Q: The target is a DUF370 domain-containing protein from a Candidatus Fermentithermobacillaceae bacterium, possibly just one domain of it: MAPWIPLDSGHVIHEGDIVAVIDWTQGKASRANRELVSYARAHGFLIEEGNDPKSLVLTRDKVFLLRASTRSIRKKMDRT

The starting binder is a nanobody: EVQLVESGGGLVQAGGSLRLSCVASGISINSAFMAWYRQPPGNERDWVATILFDLTLYADSVKGRFTVSRDNAKNTLYLQMNSLEPEDTATYYCWDYLNRIWGQGTLVTVSS

Here is the predicted structure of the unmutated complex.
Amino acid sequence: MAPWIPLDSGHVIHEGDIVAVIDWTQGKASRANRELVSYARAHGFLIEEGNDPKSLVLTRDKVFLLRASTRSIRKKMDRT
Amino acid sequence: EVQLVESGGGLVQAGGSLRLSCVASGISINSAFMAWYRQPPGNERDWVATILFDLTLYADSVKGRFTVSRDNAKNTLYLQMNSLEPEDTATYYCWDYLNRIWGQGTLVTVSS
């Protein structure tokens, strides 16, 4: 079984590269989480999946804003 | 030139505490996007904690026991490790996201 999570955008995330999965709701995002996204965007390591993302996924070298929920992502990661 | 130097590792008994330091040069730790990783003997590097401004994140295995912090005056990132377990034995590294730089690592050995 492949240890990767395909995204709607055509990108893939390898499960082993995931550092953190954070709930992201734009109207409720903490200042710290908003600053993380701004930092990643400004420095070219933000990958953003269209409008209305529900999760923020941090990997070793990139930050992803995804339409999938944190629950959905955790389910995909959690199958050993 | 960006450089990260870890220190503070050593031998400690289970249940004990250690504080690791990562001294940065060439960047300001205040605005740096930093992480701690660890590499157990014979294994891959595992994520431990991340900090950016007020954001702190922890691996489930260390939540409640480890705390990441920084001292901007000393340009230093810290990892306070409490209630250490033998499974915490590893070489600990700090990581800078922007420059993609690792430190040299500092060895922590937790004996039972």

Where is the site?

A: It spans the target's helical residues from Arg31 to His43, strand residues including Val19, Ala20, Ile22, Leu58 and Lys62, and loop residues including Phe45, Arg60 and Asp61. Numbering runs sequentially along each chain, without an antibody scheme. All structures and binding outcomes here are computed, not measured. Each mutant is made from, and compared with, the best binder so far, called the reference. Initially that is the starting nanobody, whose placement on the target is uncertain.

Q: What happens with Ser31Ala in the binder's CDR1, plus Leu52Trp and Leu57Ser in CDR2?

A: The mutant ranks lower. Neither version docks convincingly, so contacts cannot explain the difference.

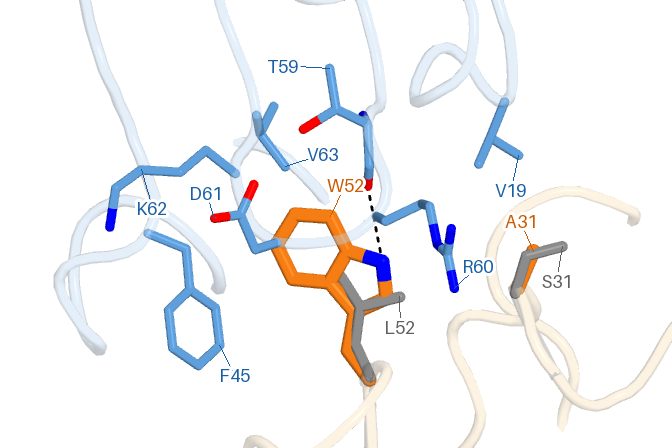
Leu52Trp and Ser31Ala near target Val19, Phe45 and Arg60, with the old binder overlaid on the new pose, old side chains gray, new ones orange and target residues blue. Here and below, any dashes link polar atoms that lie close in one sampled model; the text counts only contacts that most of the models share.

Q: And Phe33Leu, Asp54Glu and Tyr97Ile, one in each CDR?

A: This mutant outperforms the start in silico and becomes the reference. A defined pose appears: Leu33 rests against the target's Tyr39 and hydrogen-bonds to it through the backbone, while Ile97 meets the target's Phe45, Arg60 and Asp61. Glu54 has no consistent partner. The smaller aliphatic side chains may fit better than the rings, though the credit cannot be divided.

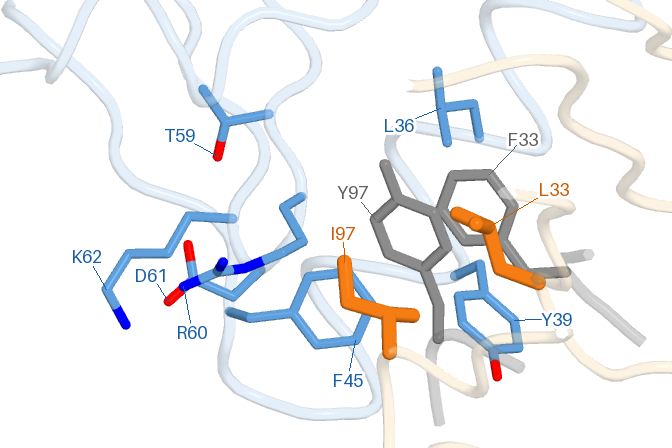
Tyr97Ile and Phe33Leu with target Leu36, Tyr39, Phe45, Arg60 and Asp61.

Q: What about Thr50Ser, Leu57Glu and Ile97Thr?

A: It ranks far lower, with no reliable placement. In the reference, Thr50 and Leu57 graze the target's nonpolar Val19 and Leu58, and Ile97 lies against its Phe45. A charge at 57 and a hydroxyl at 97 plausibly suit these greasy surfaces poorly.

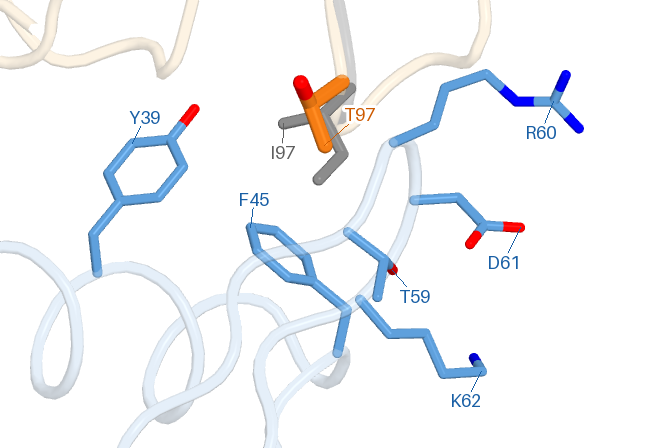
Ile97Thr overlaid on the earlier pose, near target Phe45, Arg60 and Asp61.

Q: How do Phe53Tyr, Leu55Ile and Leu57Pro fare, all in CDR2?

A: They underperform badly in silico. The pose that sets Phe53 against the target's Glu35, and Leu55 against its Ala32 and Leu36, becomes uncertain. Proline and the branched isoleucine could distort the loop, but neither is tested alone.

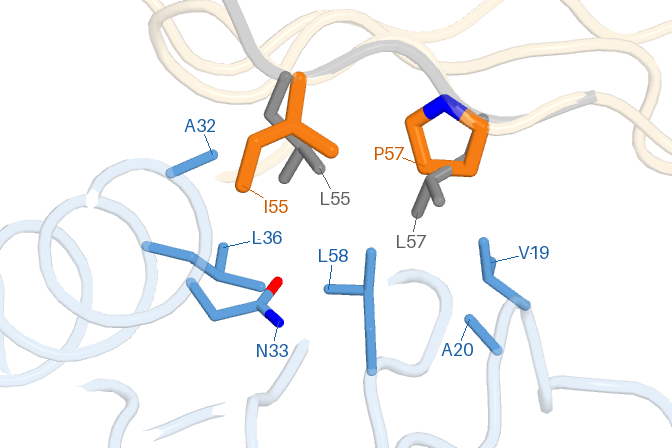
Leu55Ile and Leu57Pro overlaid on the earlier pose, near target Val19, Ala32, Leu36 and Leu58.

Q: Next, Ala32Ile and Leu33Phe in CDR1, with Phe53Leu?

A: The ranking falls steeply, and docking is unconvincing. The binder's Ala32 and Leu33 both adjoin the target's Tyr39 in the reference, so enlarging them may crowd that ring. Shrinking Phe53 beside the target's Glu35 could also contribute.

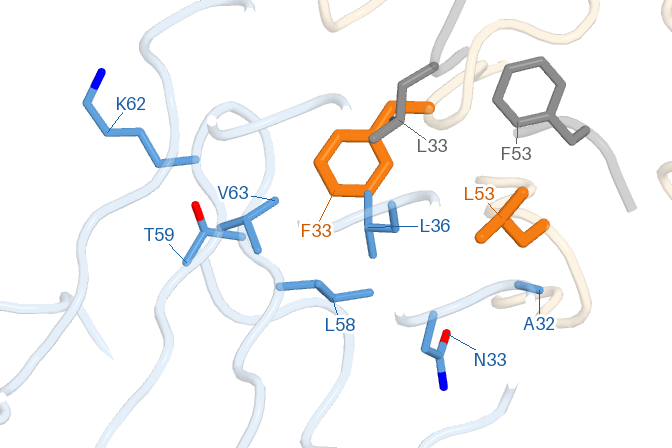
Leu33Phe and Phe53Leu with target Ala32, Leu36 and Leu58.

Q: What does Leu52Phe do by itself?

A: It ranks higher and is carried forward. Leucine contacts the target's Leu36 and Tyr39; phenylalanine keeps both and reaches Glu35, suggesting that a flat ring covers this helix face better. The binder's Arg100 also gains a hydrogen bond to the backbone of target Asp61. In exchange, Leu33 loses its hydrogen bond, and Phe53 and Leu55 ease away from the target's Glu35 and Ala32, respectively.

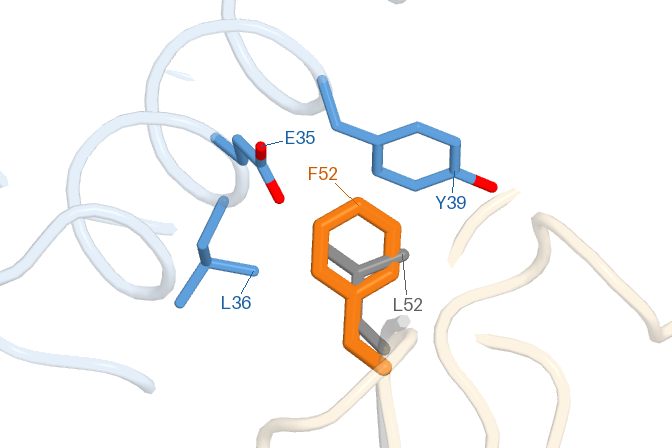
Leu52Phe with target Glu35, Leu36 and Tyr39.

Q: And Leu57Val alone?

A: This mutant ranks much lower. Leucine lightly brushes the target's Val19, Ala20 and Leu58, whereas valine only skims Val19. Even loose contact with this hydrophobic patch seems to matter, and valine is probably too short.

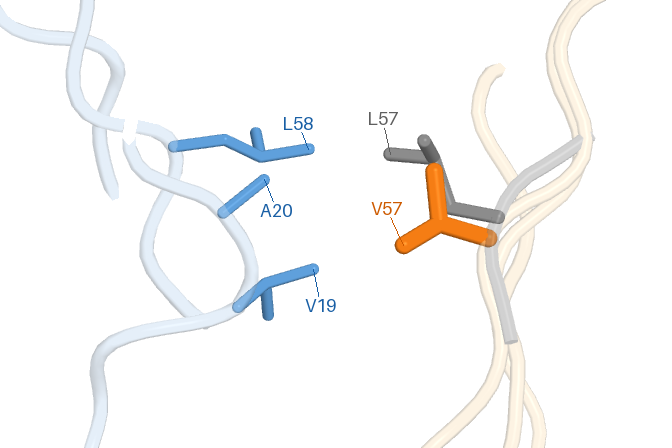
Leu57Val with target Val19, Ala20 and Leu58.

Q: What comes of Phe52Tyr with Arg100Tyr in CDR3?

A: It underperforms heavily in silico and has no dependable pose. Tyrosine at 100 cannot reproduce arginine's salt bridge to the target's Asp61, though it removes a like charge near the target's Lys62. At 52, a hydroxyl is added to a ring already lying against the helix. Either could be responsible.

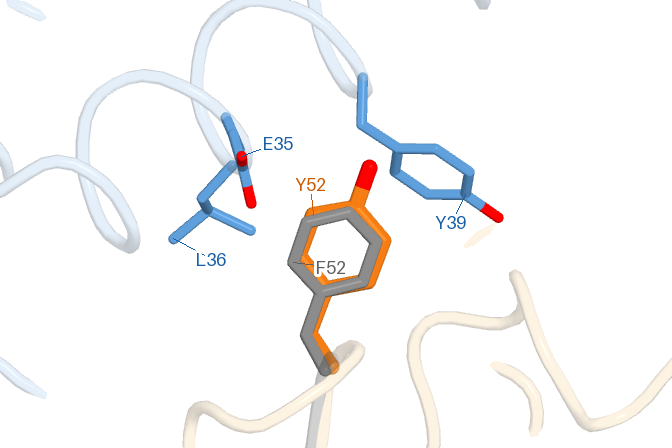
Phe52Tyr overlaid on the earlier pose, with target Glu35, Leu36 and Tyr39.

Q: How about Phe52Ile, Glu54Asp and Leu55Trp?

A: The mutant ranks far below the reference, its placement unresolved. It gives up the ring at 52, shortens Glu54, which now leans on the target's Ala32, and adds bulk where Leu55 grazes the target's Ala32, Asn33 and Leu36. Together these probably spoil the fit to the helix.

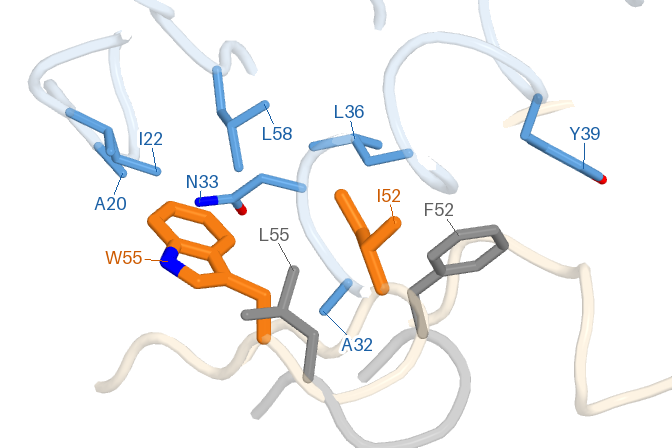
Leu55Trp and Phe52Ile with target Ala32, Asn33, Leu36 and Tyr39.

Q: And Leu33Val, Phe52Leu and Trp95Phe?

A: That combination ranks far lower and docks ambiguously. Both side chains covering the target's Leu36 and Tyr39 shrink. In CDR3, Trp95 lies along the target's Arg60 and hydrogen-bonds to its backbone, and phenylalanine has no ring NH to offer such a bond.

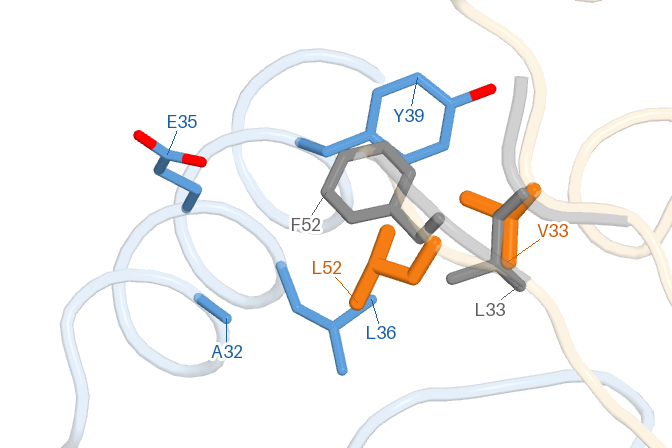
Phe52Leu and Leu33Val overlaid on the earlier pose, with target Glu35, Leu36 and Tyr39.

Q: What is the effect of Ile97Ala?

A: A large drop in rank. Isoleucine nestles against the target's Phe45, Arg60 and Asp61, while alanine makes no lasting contact. Arg100 also loses its hydrogen bond to the Asp61 backbone, so Ile97 may both fill space and steady CDR3.

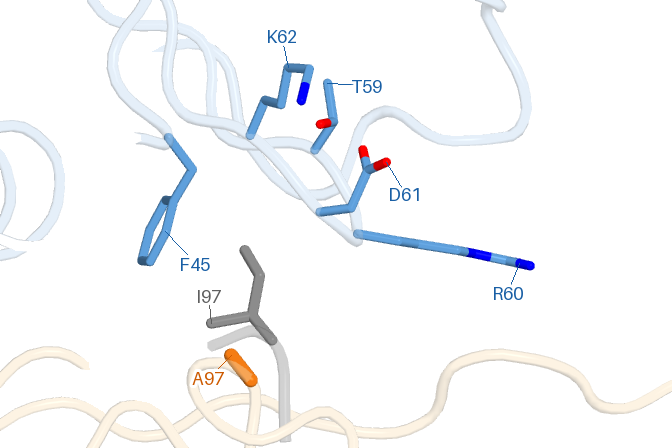
Ile97Ala with target Phe45, Arg60 and Asp61.

Q: What about Leu33Lys, Leu57Gly and Leu98Phe?

A: It underperforms severely in silico, without a trustworthy pose. Lysine brings charge to a position facing the target's Leu36 and Tyr39, and glycine removes the side chain that reaches its Val19 patch. Phenylalanine may also be too large where Leu98 meets the target's His43 and Phe45.

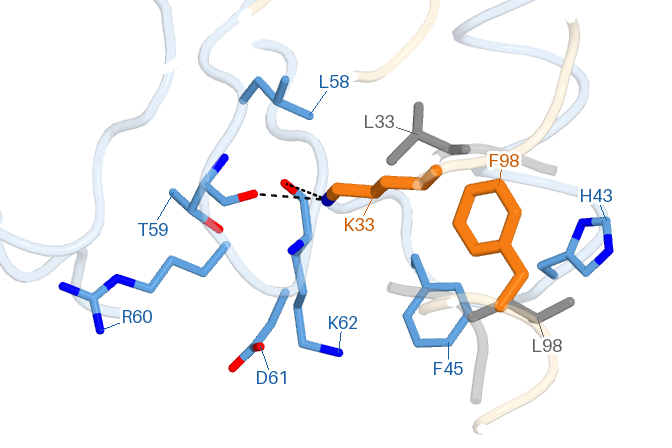
Leu33Lys and Leu98Phe with target His43, Phe45 and Arg60.

Q: And Thr56Ile in CDR2 with Leu98Ala in CDR3?

A: The pair outperforms the reference in silico and takes its place. Position 98 trades contact with the target's His43 and Phe45 for Tyr39 and His43, perhaps because alanine lets the loop settle nearer the helix. Position 56 has no stable contact before or after, though an indirect contribution is possible.

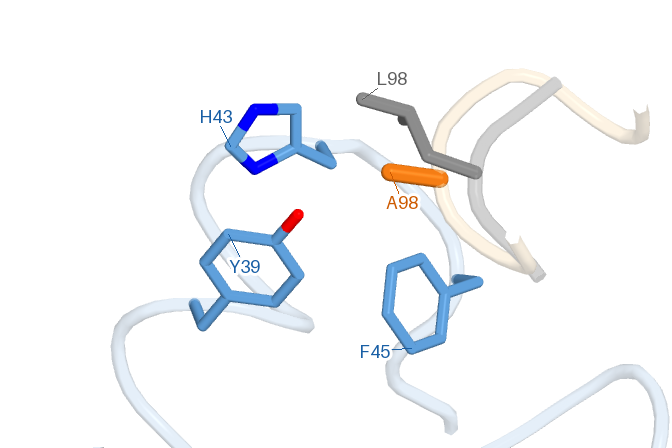
Leu98Ala with target Tyr39, His43 and Phe45.

Q: What does Ser31Thr do in CDR1?

A: It ranks about level, so the reference keeps serine. Both residues only brush the target's Tyr39, and the extra methyl apparently adds little at this edge.

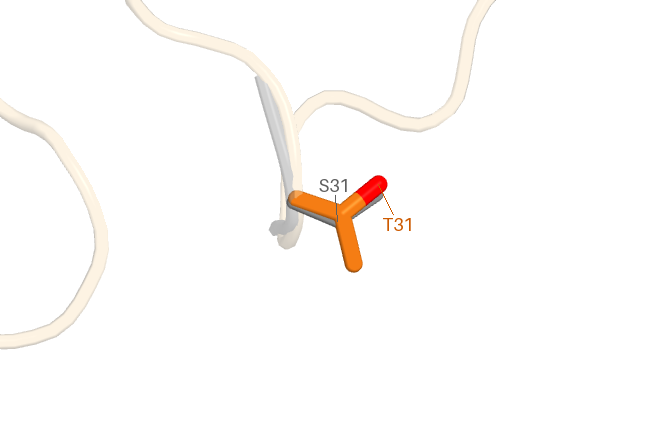
Ser31Thr, with no target residue near enough to be drawn.

Q: How do Met34Leu, Phe53Lys and Leu57Phe fare?

A: This mutant ranks higher and becomes the reference. Lys53 forms a salt bridge with the target's Glu35, where Phe53 no longer has a regular partner. Phe57 turns a glancing touch into real packing against the target's Val19, Ala20, Ile22 and Leu58. Elsewhere, Leu55 settles onto the target's Ala32 and Leu36, and Ile97 reaches its Lys62. Position 34 makes no sustained contact either way. Charge pairing and fuller hydrophobic coverage are both plausible causes, but neither is isolated.

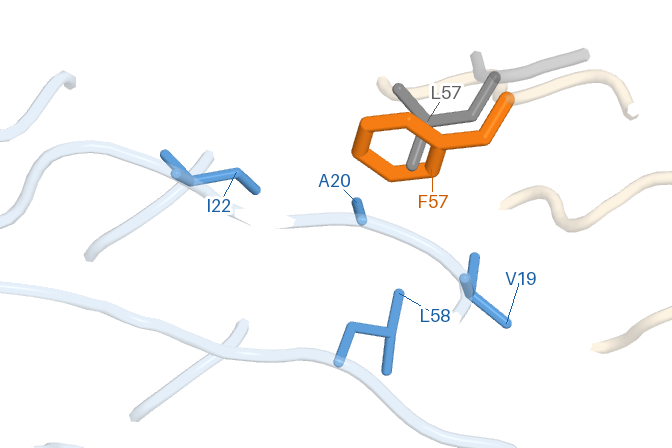
Leu57Phe with target Val19, Ala20, Ile22 and Leu58.

Q: What happens with Phe52Arg?

A: It ranks far lower, and the pose becomes unreliable. Arginine might in principle pair with the target's Glu35, but this position also covers its Leu36 and Tyr39, which probably need a nonpolar partner.

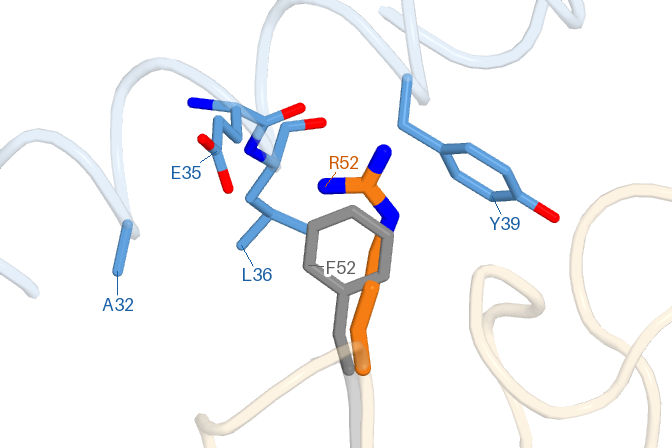
Phe52Arg overlaid on the earlier pose, with target Glu35, Leu36 and Tyr39.

Q: And Phe52Leu?

A: It underperforms in silico. Leucine keeps the target's Leu36 and Tyr39 but misses Glu35. Leu33 regains its hydrogen bond to Tyr39 yet loses Leu36, while Glu54 and Ile97 lose the target's Ala32 and Lys62, respectively. The ring again appears to fill this spot better.

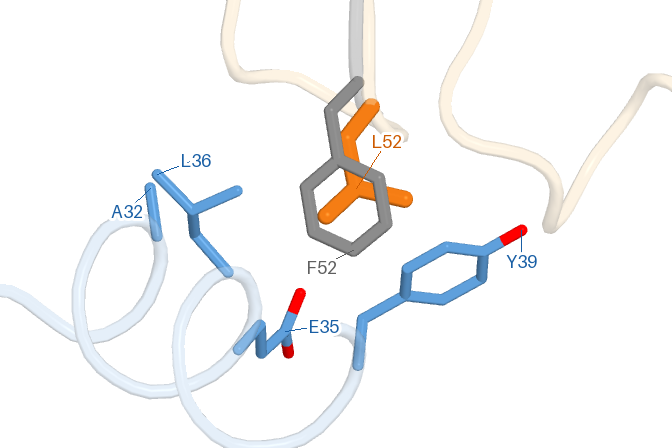
Phe52Leu with target Glu35, Leu36 and Tyr39.

Q: Which design is best overall?

A: The one carrying Phe33Leu, Met34Leu, Leu52Phe, Phe53Lys, Asp54Glu, Thr56Ile, Leu57Phe, Tyr97Ile and Leu98Ala. It ranks far above the start, with a confidently predicted interface: EVQLVESGGGLVQAGGSLRLSCVASGISINSALLAWYRQPPGNERDWVATIFKELIFYADSVKGRFTVSRDNAKNTLYLQMNSLEPEDTATYYCWDIANRIWGQGTLVTVSS

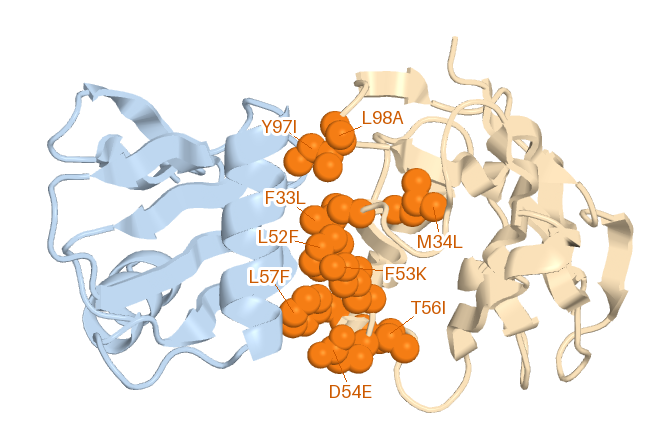
The final complex, with the target pale blue, the binder pale orange and side chains that differ from the start as orange spheres.

Q: What does this target want from a binder?

A: The predictions favor nonpolar coverage with charge pairs alongside. Against the target's helix, they favor Phe52, Leu33 and Leu55 around Leu36, and a small Ala98 by Tyr39 and His43. Lys53 pairs with the target's Glu35, and Glu54 with its Arg31, despite lying near Glu35 too. The target's strand patch around Val19 and Leu58 suits a large hydrophobe such as Phe57, supported by framework Trp47.

At the target's Arg60 and Asp61 loop, the favored binder offers Ile97 for packing, Trp95 for a backbone hydrogen bond and Arg100 for a salt bridge, with framework Tyr37 and Trp102 against Arg60.

The clearest things to avoid, from single replacements, are shortening 57 or 97 and putting arginine or leucine at 52. Charge at 33 or 57, proline at 57 and extra bulk at 33, 55 or 98 also look unfavorable in the predictions, though those appear only in combinations.